The starting design was an antibody Fv modelled against a 4Fe-4S ferredoxin-type domain-containing protein from an unclassified Mycobacterium. Its heavy chain lay mostly against the target's helices, and its light chain mostly against acidic loops.

Target sequence: MGVHGPFRLSVDRSKCEGHGMCEQVAPNLIRLNEDAEPVFDKGDLSSADRPMADAAVHCCPVAALSIYEVEKGETARDDAPLAHR

Starting design: VH: QVQLVQSGAEVKKPGASVKVSCRASGYTNGYSMTSWVRQAPGQGLEWMGWIVLMIARADYSQKLQGRVTMTTDTSTNTVYMELRTLQSDDTAVYYCARYIRDPDDPYGYYELYVWGQGTTVTVSS VL: DVVMTQSPLSLPVTLGQPASISCRSSQSLLTKKGIDFLNWFQQGPGQSPRRLIYKASDRDSGVPDRFSGSGSGTDFTLKISRVEAEDVGVYYCMQESKLPYTFGGGTKVEIK

Co-folded model of the target and the binder:
């Protein structure tokens, strides 16, 4: 598995149950806000972040988190998921 | 089918340490949270903390903070719980428990909650 | 810490009769998403615990439908509609809404 450029976390808000396992496992990548919704303060993540991101994805009880790759240098767009905040 | 296999019973003196192992047999996802829970004789269950094997990240109950350390060996799919400065009230059965997603249960919340067989630790002078 | 209080401590039951176990939390377990992360476990004599119910009311795989969970917020109930001999043991509730995760004190179910 080579490095493909930056990646981001996203959440399917319709699946998310707000358990907080993702924040417990990966507090440097994921924070729950007051509405129990994941917030991804870092935006773009690097290969060094990948093990922690994988742990958060796999620990989610309802599989609401996912990882997607981003073109190098791209920024959030108007339709960017909450994962960019 | 996944099973959690724990190390054997131990007898310790006060002030000693104990290290209990918990190995997952079969194919498992090492990113799942493994909890440690203990049960003193005739008593209820007490949560001690958790660890995620693949990233070696752990969090401990405040009661045990400073005396407990959890570690991992990814090559053997094993987590360890070490409890230091043992006293008689640390006599208990120590369990590991892990959430595993059952591929045959599409409604699975963590899928399955699989428990090890338990490890009896006796602390006596 | 969230304190989980179970009642009764001991519950002798006649075979074929219903059983009801109460669990109360010192804080609401209900999240903003409307979910109570409350589990029920059974521990048979000499055995490891096993999960029966998660999210207050959802049965785990392989758990007979005579087991049901209900309740929300701070008050939860496990019911066994008709107790069978294999149902003896100690039942624990456990909350996963707030760290540290905490168990109730247990309810011992025995056949009269």
């Amino acid at each position: 598995m080579g490095v493909h450029g930056p990646f981001r976390l996203s959440v399917d808000r319709s699946k998310c149950e707000g358990h907080g396992m993702c924040e417990q496992v990966a507090p440097n990548l994921i924070r729950l806000n007051e509405d129990a919704e994941p917030v991804f303060d870092k935006g773009d993540l690097s290969s060094a972040d990948r093990p922690m991101a994988d742990a958060a994805v796999h620990c989610c009880p309802v599989a609401a988190l996912s990882i997607y790759e981003v073109e190098k240098g791209e920024t959030a767009r108007d339709d960017a998921p909450l994962a960019h905040r | 089918q996944v099973q959690l296999v724990q190390s054997g019973a131990e007898v310790k003196k006060p002030g000693a340490s104990v290290k209990v192992s918990c190995r997952a047999s079969g194919y498992t996802n090492g990113y799942s949270m493994t909890s440690w829970v203990r049960q003193a004789p005739g008593q209820g269950l007490e949560w001690m903390g958790w660890i995620v094997l693949m990233i070696a990240r752990a969090d401990y109950s405040q009661k045990l903070q400073g005396r407990v350390t959890m570690t991992t060996d990814t090559s053997t799919n094993t987590v360890y719980m070490e409890l230091r400065t043992l006293q008689s009230d640390d006599t208990a059965v120590y369990y590991c428990a892990r959430y595993i997603r059952d591929p045959d249960d599409p409604y699975g919340y963590y899928e399955l909650y699989v428990w090890g067989q338990g490890t009896t630790v006796t602390v006596s002078s | 810490d969230v304190v989980m209080t179970q009642s009764p401590l001991s519950l002798p039951v006649t075979l074929g009769q219903p059983a009801s176990i109460s669990c109360r939390s010192s804080q609401s377990l209900l999240t903003k998403k409307g979910i109570d992360f409350l589990n029920w476990f059974q521990q048979g004599p000499g055995q490891s615990p096993r999960r029966l119910i998660y999210k207050a009311s959802d049965r785990d795989s392989g758990v007979p439908d005579r087991f049901s969970g209900s309740g929300s917020g701070t008050d939860f109930t496990l019911k066994i509609s008709r107790v069978e001999a294999e149902d003896v043991g100690v039942y624990y509730c456990m909350q996963e809404s707030k760290l540290p995760y905490t168990f109730g004190g247990g309810t011992k179910v025995e056949i009269k």

Residues are numbered sequentially along each chain. Heavy-chain N29, Y31 and I55 met the target helix carrying P51, D54, A55 and H58. Heavy-chain M33, W50, V52 and R57 covered target M21, Q24, V25 and P27, with light-chain L99 and Y101 also reaching Q24. Heavy-chain R101, Y109 and Y110 met target C60 and P61. Light-chain K32, K33, I35, F37 and K55 faced target E17, G18, H19, D35 and E37.

All structures and changes in binding described here were computed, and none was measured. Each variant was made from the best design so far, called the working design.

## Variant 1: heavy-chain Y31N

The predicted effect of heavy-chain Y31N on binding was essentially null. In CDR-H1, the tyrosine had rested against target P51, D54, A55 and H58, whereas the smaller asparagine reached only A55 and H58. The ring's extra coverage apparently added little, and the swap was not kept.

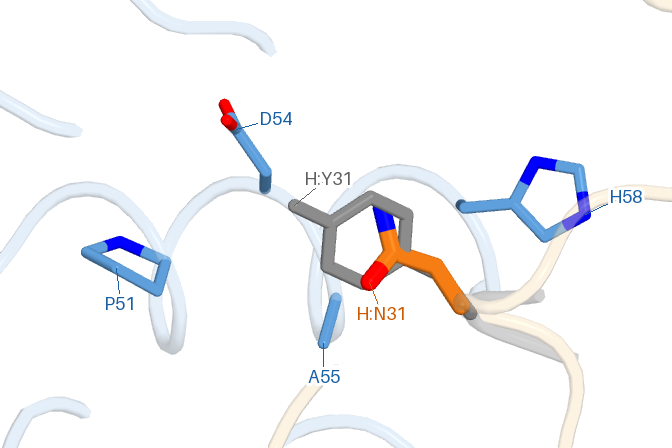
Heavy-chain Y31N beside target P51, D54, A55 and H58, with the old side chain gray, the new one orange and target residues blue. Only one of the repeated predictions is pictured each time, with dashes for its possible hydrogen bonds; some don't hold up in repeat predictions, and the text doesn't count them.

## Variant 2: heavy-chain I55V

In modelled binding, the heavy-chain I55V variant was about unchanged. Valine preserved this CDR-H2 position's contacts with target P51 and A55 and added M52, while heavy-chain N29 lost its hydrogen bond to target H58. Either branched, nonpolar side chain seemed to suit the patch, and isoleucine stayed.

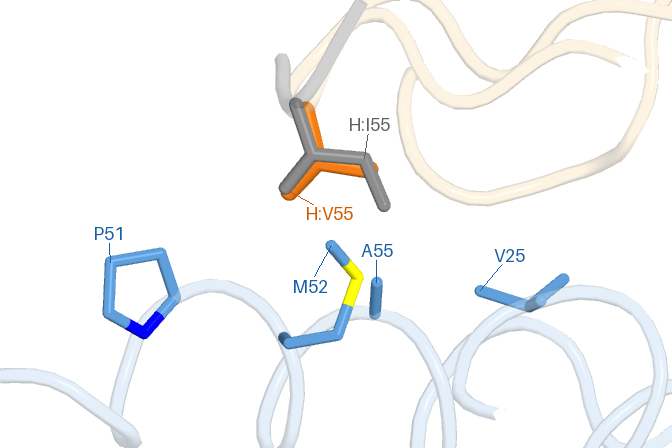
Heavy-chain I55V beside target V25, P51, M52 and A55.

## Variant 3: heavy-chain R101L + light-chain L99F

For heavy-chain R101L + light-chain L99F, predicted binding was weaker than that of the working design. The CDR-H3 arginine had hydrogen-bonded to the backbone of target C60; leucine, whose side chain cannot do so, leaned on target C59 instead. Light-chain F99 touched target Q24 as leucine had.

Heavy-chain N29 also lost its bond to target H58, and heavy-chain V52 its contact with target V25. The missing hydrogen bonds were a plausible cause, though neither swap was tested alone. Both were dropped.

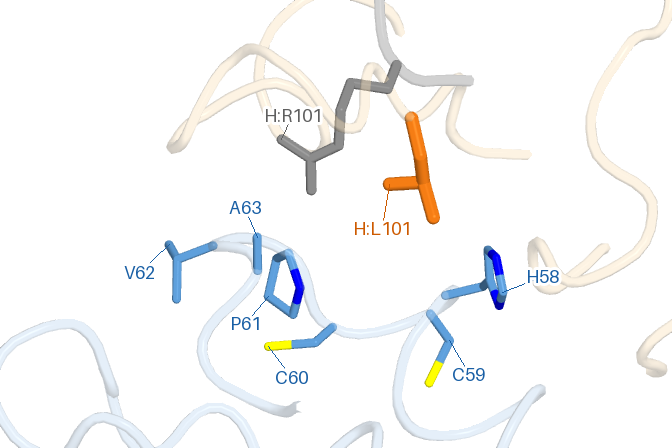
Heavy-chain R101L beside target H58 through A63.

## Variant 4: heavy-chain Y31R + light-chain I35H

On this prediction, heavy-chain Y31R + light-chain I35H would make binding far weaker. The tyrosine had covered the target helix around A55, and the CDR-L1 isoleucine had lain against target E17. Both replacements were more polar, but neither could be placed reliably, so no new contacts explained the loss. The pair was discarded.

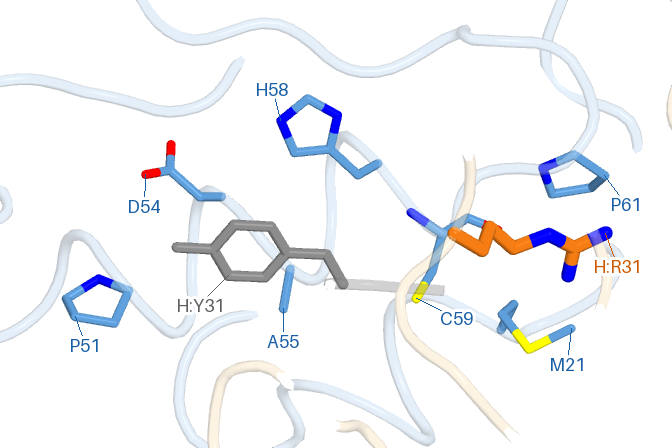
Heavy-chain Y31R, with the variant laid onto the earlier design's pose, near target residues including P51, D54, A55 and H58.

## Variant 5: heavy-chain W50T + R101S

With heavy-chain W50T + R101S, computed binding weakened sharply. The CDR-H2 tryptophan had covered target Q24 and V25, and the arginine had bonded to the backbone of target C60. The short replacements probably could not span those distances, although the variant's pose was too uncertain to confirm this. Neither was kept.

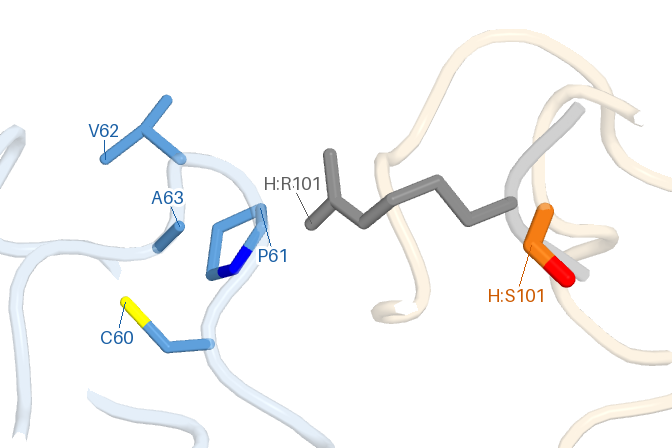
Heavy-chain R101S beside target C60, P61, V62 and A63.

## Variant 6: heavy-chain W50H + light-chain K32F

The predicted effect of heavy-chain W50H + light-chain K32F on binding was strongly unfavorable. Histidine offered a smaller, more polar ring where tryptophan had met target Q24 and V25, and phenylalanine removed a positive charge beside target D35. Either could have hurt, but no dependable pose emerged, and the pair was set aside.

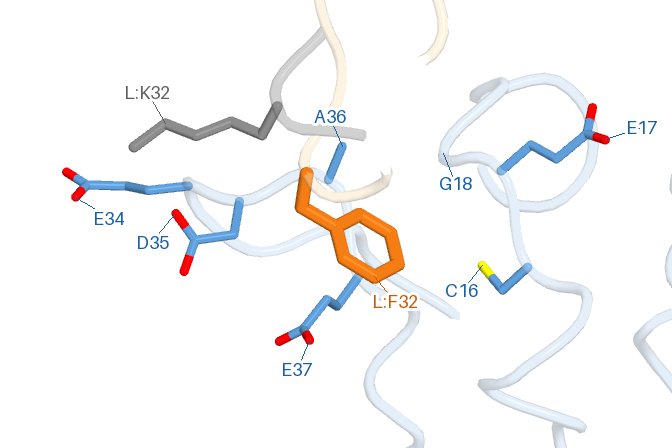
Light-chain K32F near target C16 through G18 and E34 through E37.

## Variant 7: heavy-chain G108D + Y110E

Binding-wise, the heavy-chain G108D + Y110E variant was predicted to be impaired. In CDR-H3, the glycine had grazed target P61 and the tyrosine had rested on it; neither acidic replacement held a steady contact. Heavy-chain Y109 shifted from target P61 to A63, while heavy-chain E111 moved against the proline.

Aromatic rings stack well on proline, so losing that pairing may have mattered, as may adding negative charge against an acidic target. The swaps were rejected.

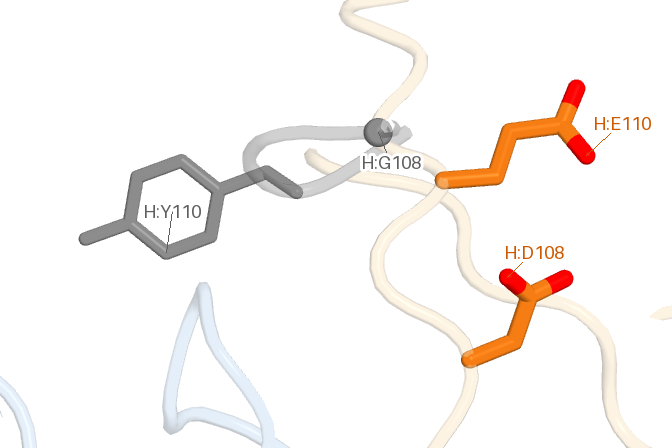
Heavy-chain Y110E and G108D, with the old binder laid onto the new pose and no target residue close enough to be drawn.

## Variant 8: light-chain K32R + F37G

The light-chain K32R + F37G variant was expected to bind more weakly than the working design. The lysine had touched target D35, and the phenylalanine had spanned target E17, G18 and H19. Because arginine preserved the charge while glycine removed an entire ring, F37G was the likelier cause. An unreliable pose left this unconfirmed, and both swaps were dropped.

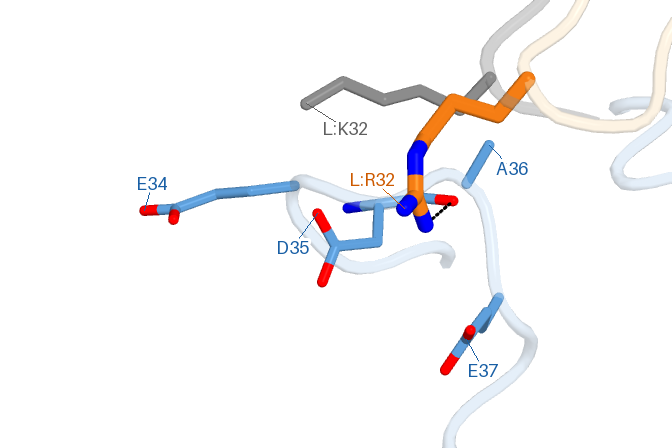
Light-chain K32R beside target E34, D35, A36 and E37.

## Variant 9: light-chain T31D

According to the prediction, light-chain T31D would make binding weaker. This CDR-L1 threonine had only brushed target E17 and G18. The aspartate's placement was uncertain, but repulsion between its carboxylate and target E17 was a reasonable explanation. The working design stayed as it was.

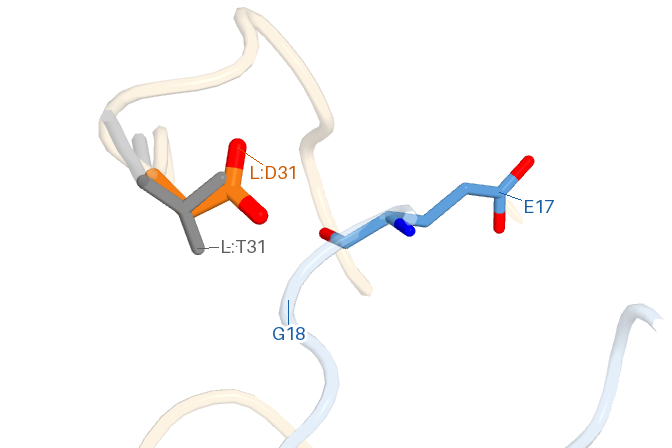
Light-chain T31D beside target E17 and G18.

## Variant 10: heavy-chain G108R + light-chain I35F

With heavy-chain G108R + light-chain I35F, modelled binding improved, and both swaps entered the working design. The contacts did not show why: arginine grazed target P61 as glycine had, and phenylalanine lay against target E17 as isoleucine had. Added positive charge may have suited the acidic target, or the ring may have covered the glutamate's carbon chain better. Neither swap could be credited alone.

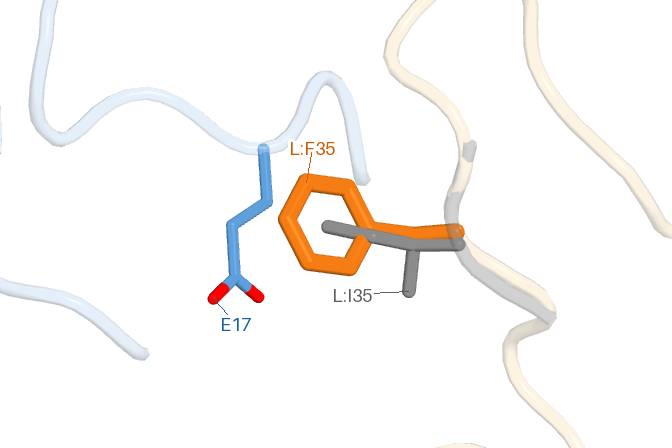
Light-chain I35F beside target E17.

## Variant 11: heavy-chain N29Y + Y107W

The computed effect of heavy-chain N29Y + Y107W on binding was negligible. Heavy-chain N29 by now only skimmed target H58, and tyrosine did the same. Neither ring at heavy-chain 107 engaged the target steadily. Heavy-chain M33 lost a contact it had acquired with target V25. The added bulk seemed to find no new surface, and the pair was not adopted.

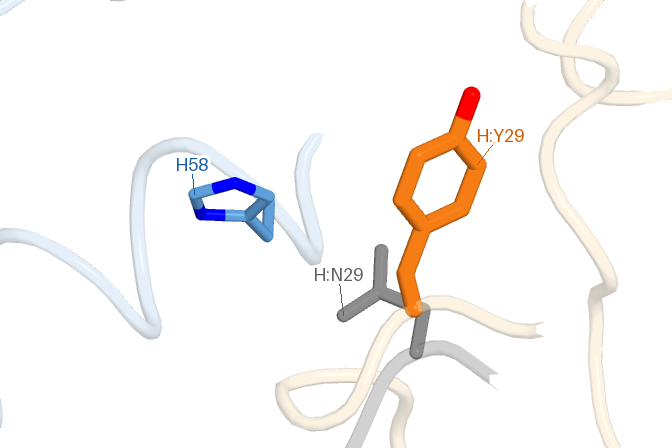
Heavy-chain N29Y beside target H58.

## Variant 12: heavy-chain N29S + I55F

In predicted binding, the heavy-chain N29S + I55F variant was impaired. Serine skimmed target H58 as asparagine had, while phenylalanine retained target P51 and A55 and added M52. However, heavy-chain W50 lost its contact with target V25, and heavy-chain R57 its hydrogen bond to that residue's backbone.

Valine had earlier reached target M52 without these losses, suggesting that the bulkier ring displaced its CDR-H2 neighbors. Both swaps were discarded.

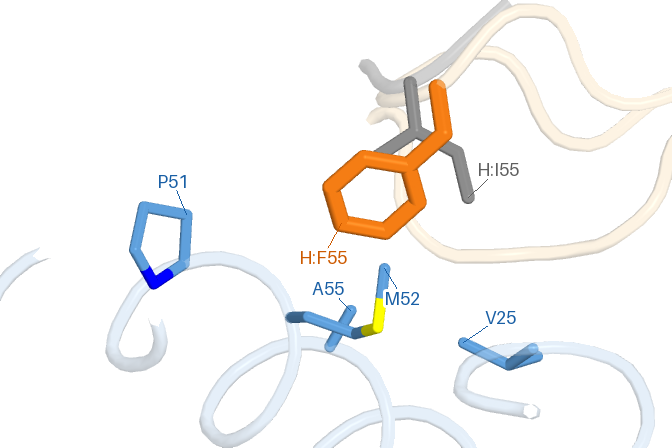
Heavy-chain I55F, with the old binder laid onto the new pose, beside target V25, P51, M52 and A55.

## Variant 13: heavy-chain Y31D + light-chain F37Y

For heavy-chain Y31D + light-chain F37Y, computed binding fell below that of the working design. The aspartate gave up tyrosine's packing against target D54, A55 and H58, and merely brushed H58 and C59. Light-chain Y37 kept target H19 but traded packing against E17 and G18 for a hydrogen bond to the E17 backbone.

Heavy-chain M33, W50 and R57 all lost interactions with target V25. Repulsion from target D54 might have shifted the heavy chain, though the swaps' effects could not be separated. Neither was retained.

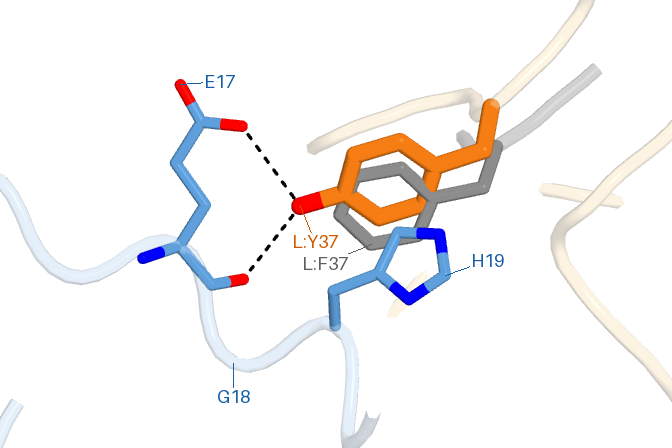
Light-chain F37Y beside target E17, G18 and H19.

## Variant 14: heavy-chain S32D + Y107T

On this prediction, heavy-chain S32D + Y107T would make binding stronger, and both were carried forward. The CDR-H1 serine had scarcely reached target H58, whereas aspartate lay against it and formed a hydrogen bond, a natural pairing for a carboxylate and histidine. Heavy-chain T107, like the tyrosine, made no lasting target contact.

Elsewhere, light-chain K33 gained a hydrogen bond to the backbone of target C16, light-chain Y101 settled against target Q24, and heavy-chain M33 left target V25. The histidine bond was an appealing explanation, but S32D was never tested alone.

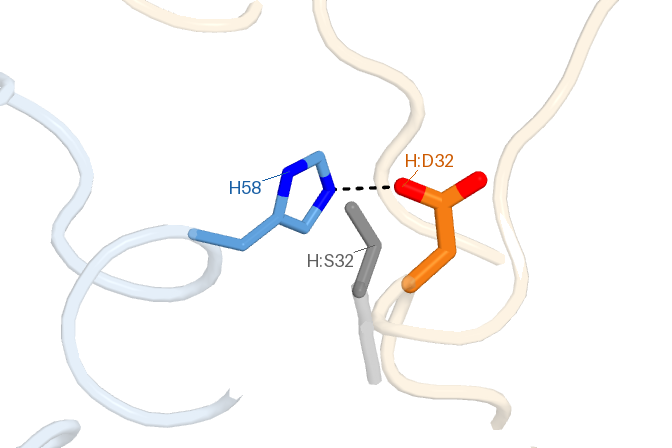
Heavy-chain S32D beside target H58.

## Variant 15: light-chain T31N

With light-chain T31N, predicted binding improved, and the swap joined the working design. Threonine had lightly touched target E17, G18 and A36. Asparagine hydrogen-bonded to the backbone of E17 and G18 and rested against A36, although light-chain K33 lost its backbone bonds to target R13 and C16.

The earlier aspartate at this position offered a useful comparison. The two side chains are similar in size, but asparagine is neutral and can donate hydrogen bonds, which probably suited this acidic loop better.

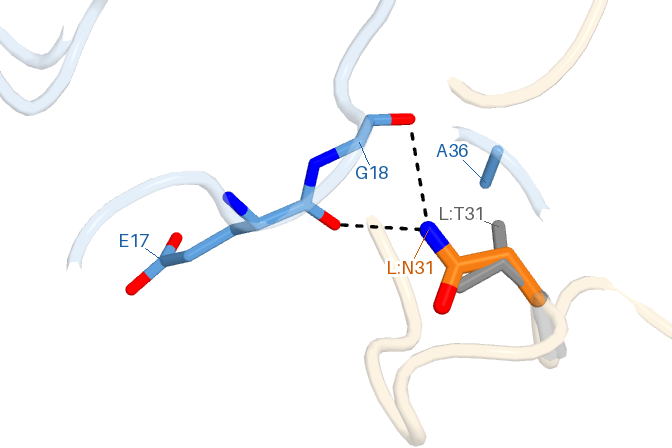
Light-chain T31N beside target E17, G18 and A36.

## Variant 16: heavy-chain N29V + Y31L

The modelled effect of heavy-chain N29V + Y31L on binding was about null. Valine lost the contact that asparagine had regained with target H58. Leucine only grazed target H58 and C59, where tyrosine had covered D54, A55 and H58. Heavy-chain V52 gained a contact with target V25, which may have compensated, or the lost packing may have mattered little. The pair was not kept.

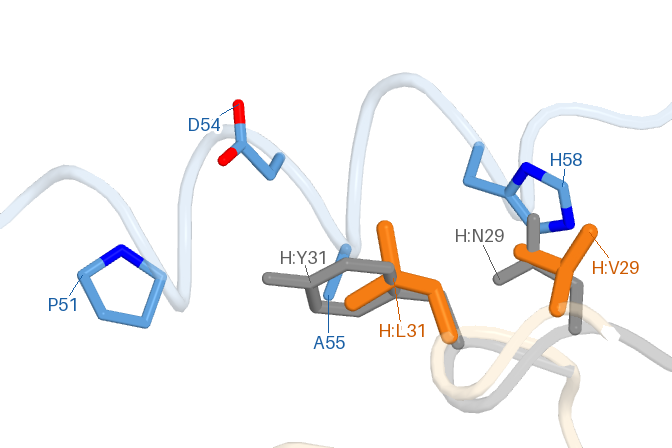
Heavy-chain Y31L and N29V beside target P51, D54, A55 and H58.

## Variant 17: heavy-chain Y31N

Binding-wise, heavy-chain Y31N on the updated working design was predicted to change little. Asparagine kept target A55 and H58 but gave up D54. Heavy-chain Y109 also lost target P61 and V62, and light-chain Y101 its packing against target Q24. The contacts did not explain why these losses cost so little. Tyrosine stayed.

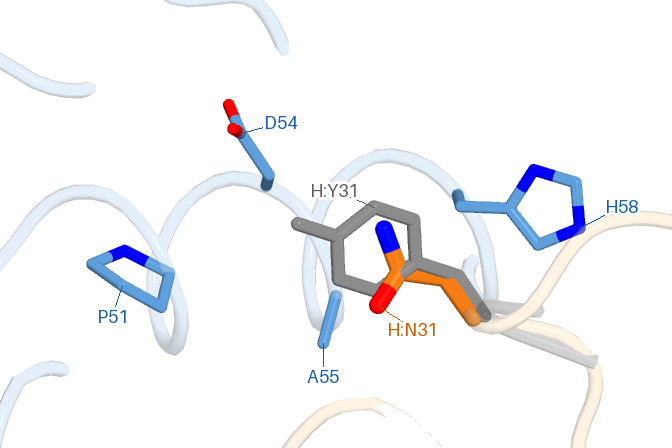
Heavy-chain Y31N beside target P51, D54, A55 and H58.

## The final design and what the target favored

The best design was variant 15, which carried heavy-chain S32D + Y107T + G108R and light-chain T31N + I35F. Its predicted binding was far better than that of the start, and its interface was modelled with moderate confidence.

Final design: VH: QVQLVQSGAEVKKPGASVKVSCRASGYTNGYDMTSWVRQAPGQGLEWMGWIVLMIARADYSQKLQGRVTMTTDTSTNTVYMELRTLQSDDTAVYYCARYIRDPDDPTRYYELYVWGQGTTVTVSS VL: DVVMTQSPLSLPVTLGQPASISCRSSQSLLNKKGFDFLNWFQQGPGQSPRRLIYKASDRDSGVPDRFSGSGSGTDFTLKISRVEAEDVGVYYCMQESKLPYTFGGGTKVEIK

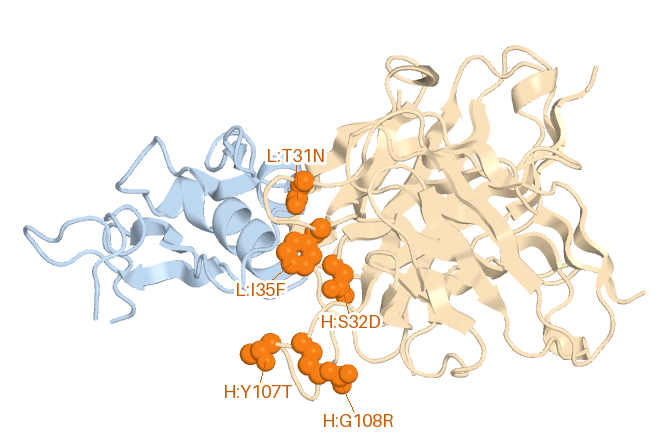
The whole final complex, with the target pale blue, the binder pale orange and side chains that differ from the start as orange spheres.

At the target's acidic face, the predictions favored neutral hydrogen bonding, aromatic packing and positive charge. Light-chain N31, the only gain isolated by a single swap, bonded to the backbone of target E17 and G18. Light-chain F35 and F37 covered that loop, and light-chain E96 bonded to target H19. Light-chain K32, K33 and K55 formed salt bridges with target D35, E37 and E17, respectively.

On the other side, the favored design placed an acceptor, heavy-chain D32, at target H58 and a long donor, heavy-chain R101, at the backbone of target H58 and C60. Aromatic heavy-chain Y109 and Y110 met target P61. The large ring of heavy-chain W50 and the donor heavy-chain R57 held target Q24 and V25, while isoleucine or valine sufficed at heavy-chain 55. Heavy-chain 29 and 31 tolerated several neutral side chains.

The predictions argued most directly against aspartate at light-chain 31. Paired swaps, with less certainty, also argued against charge at heavy-chain 31, bulk at heavy-chain 55, acids at heavy-chain 108 and 110, removing the charge of light-chain K32, and shrinking heavy-chain W50, heavy-chain R101 or light-chain F37. An added acid accompanied a predicted gain only where it found a hydrogen-bond partner in target H58.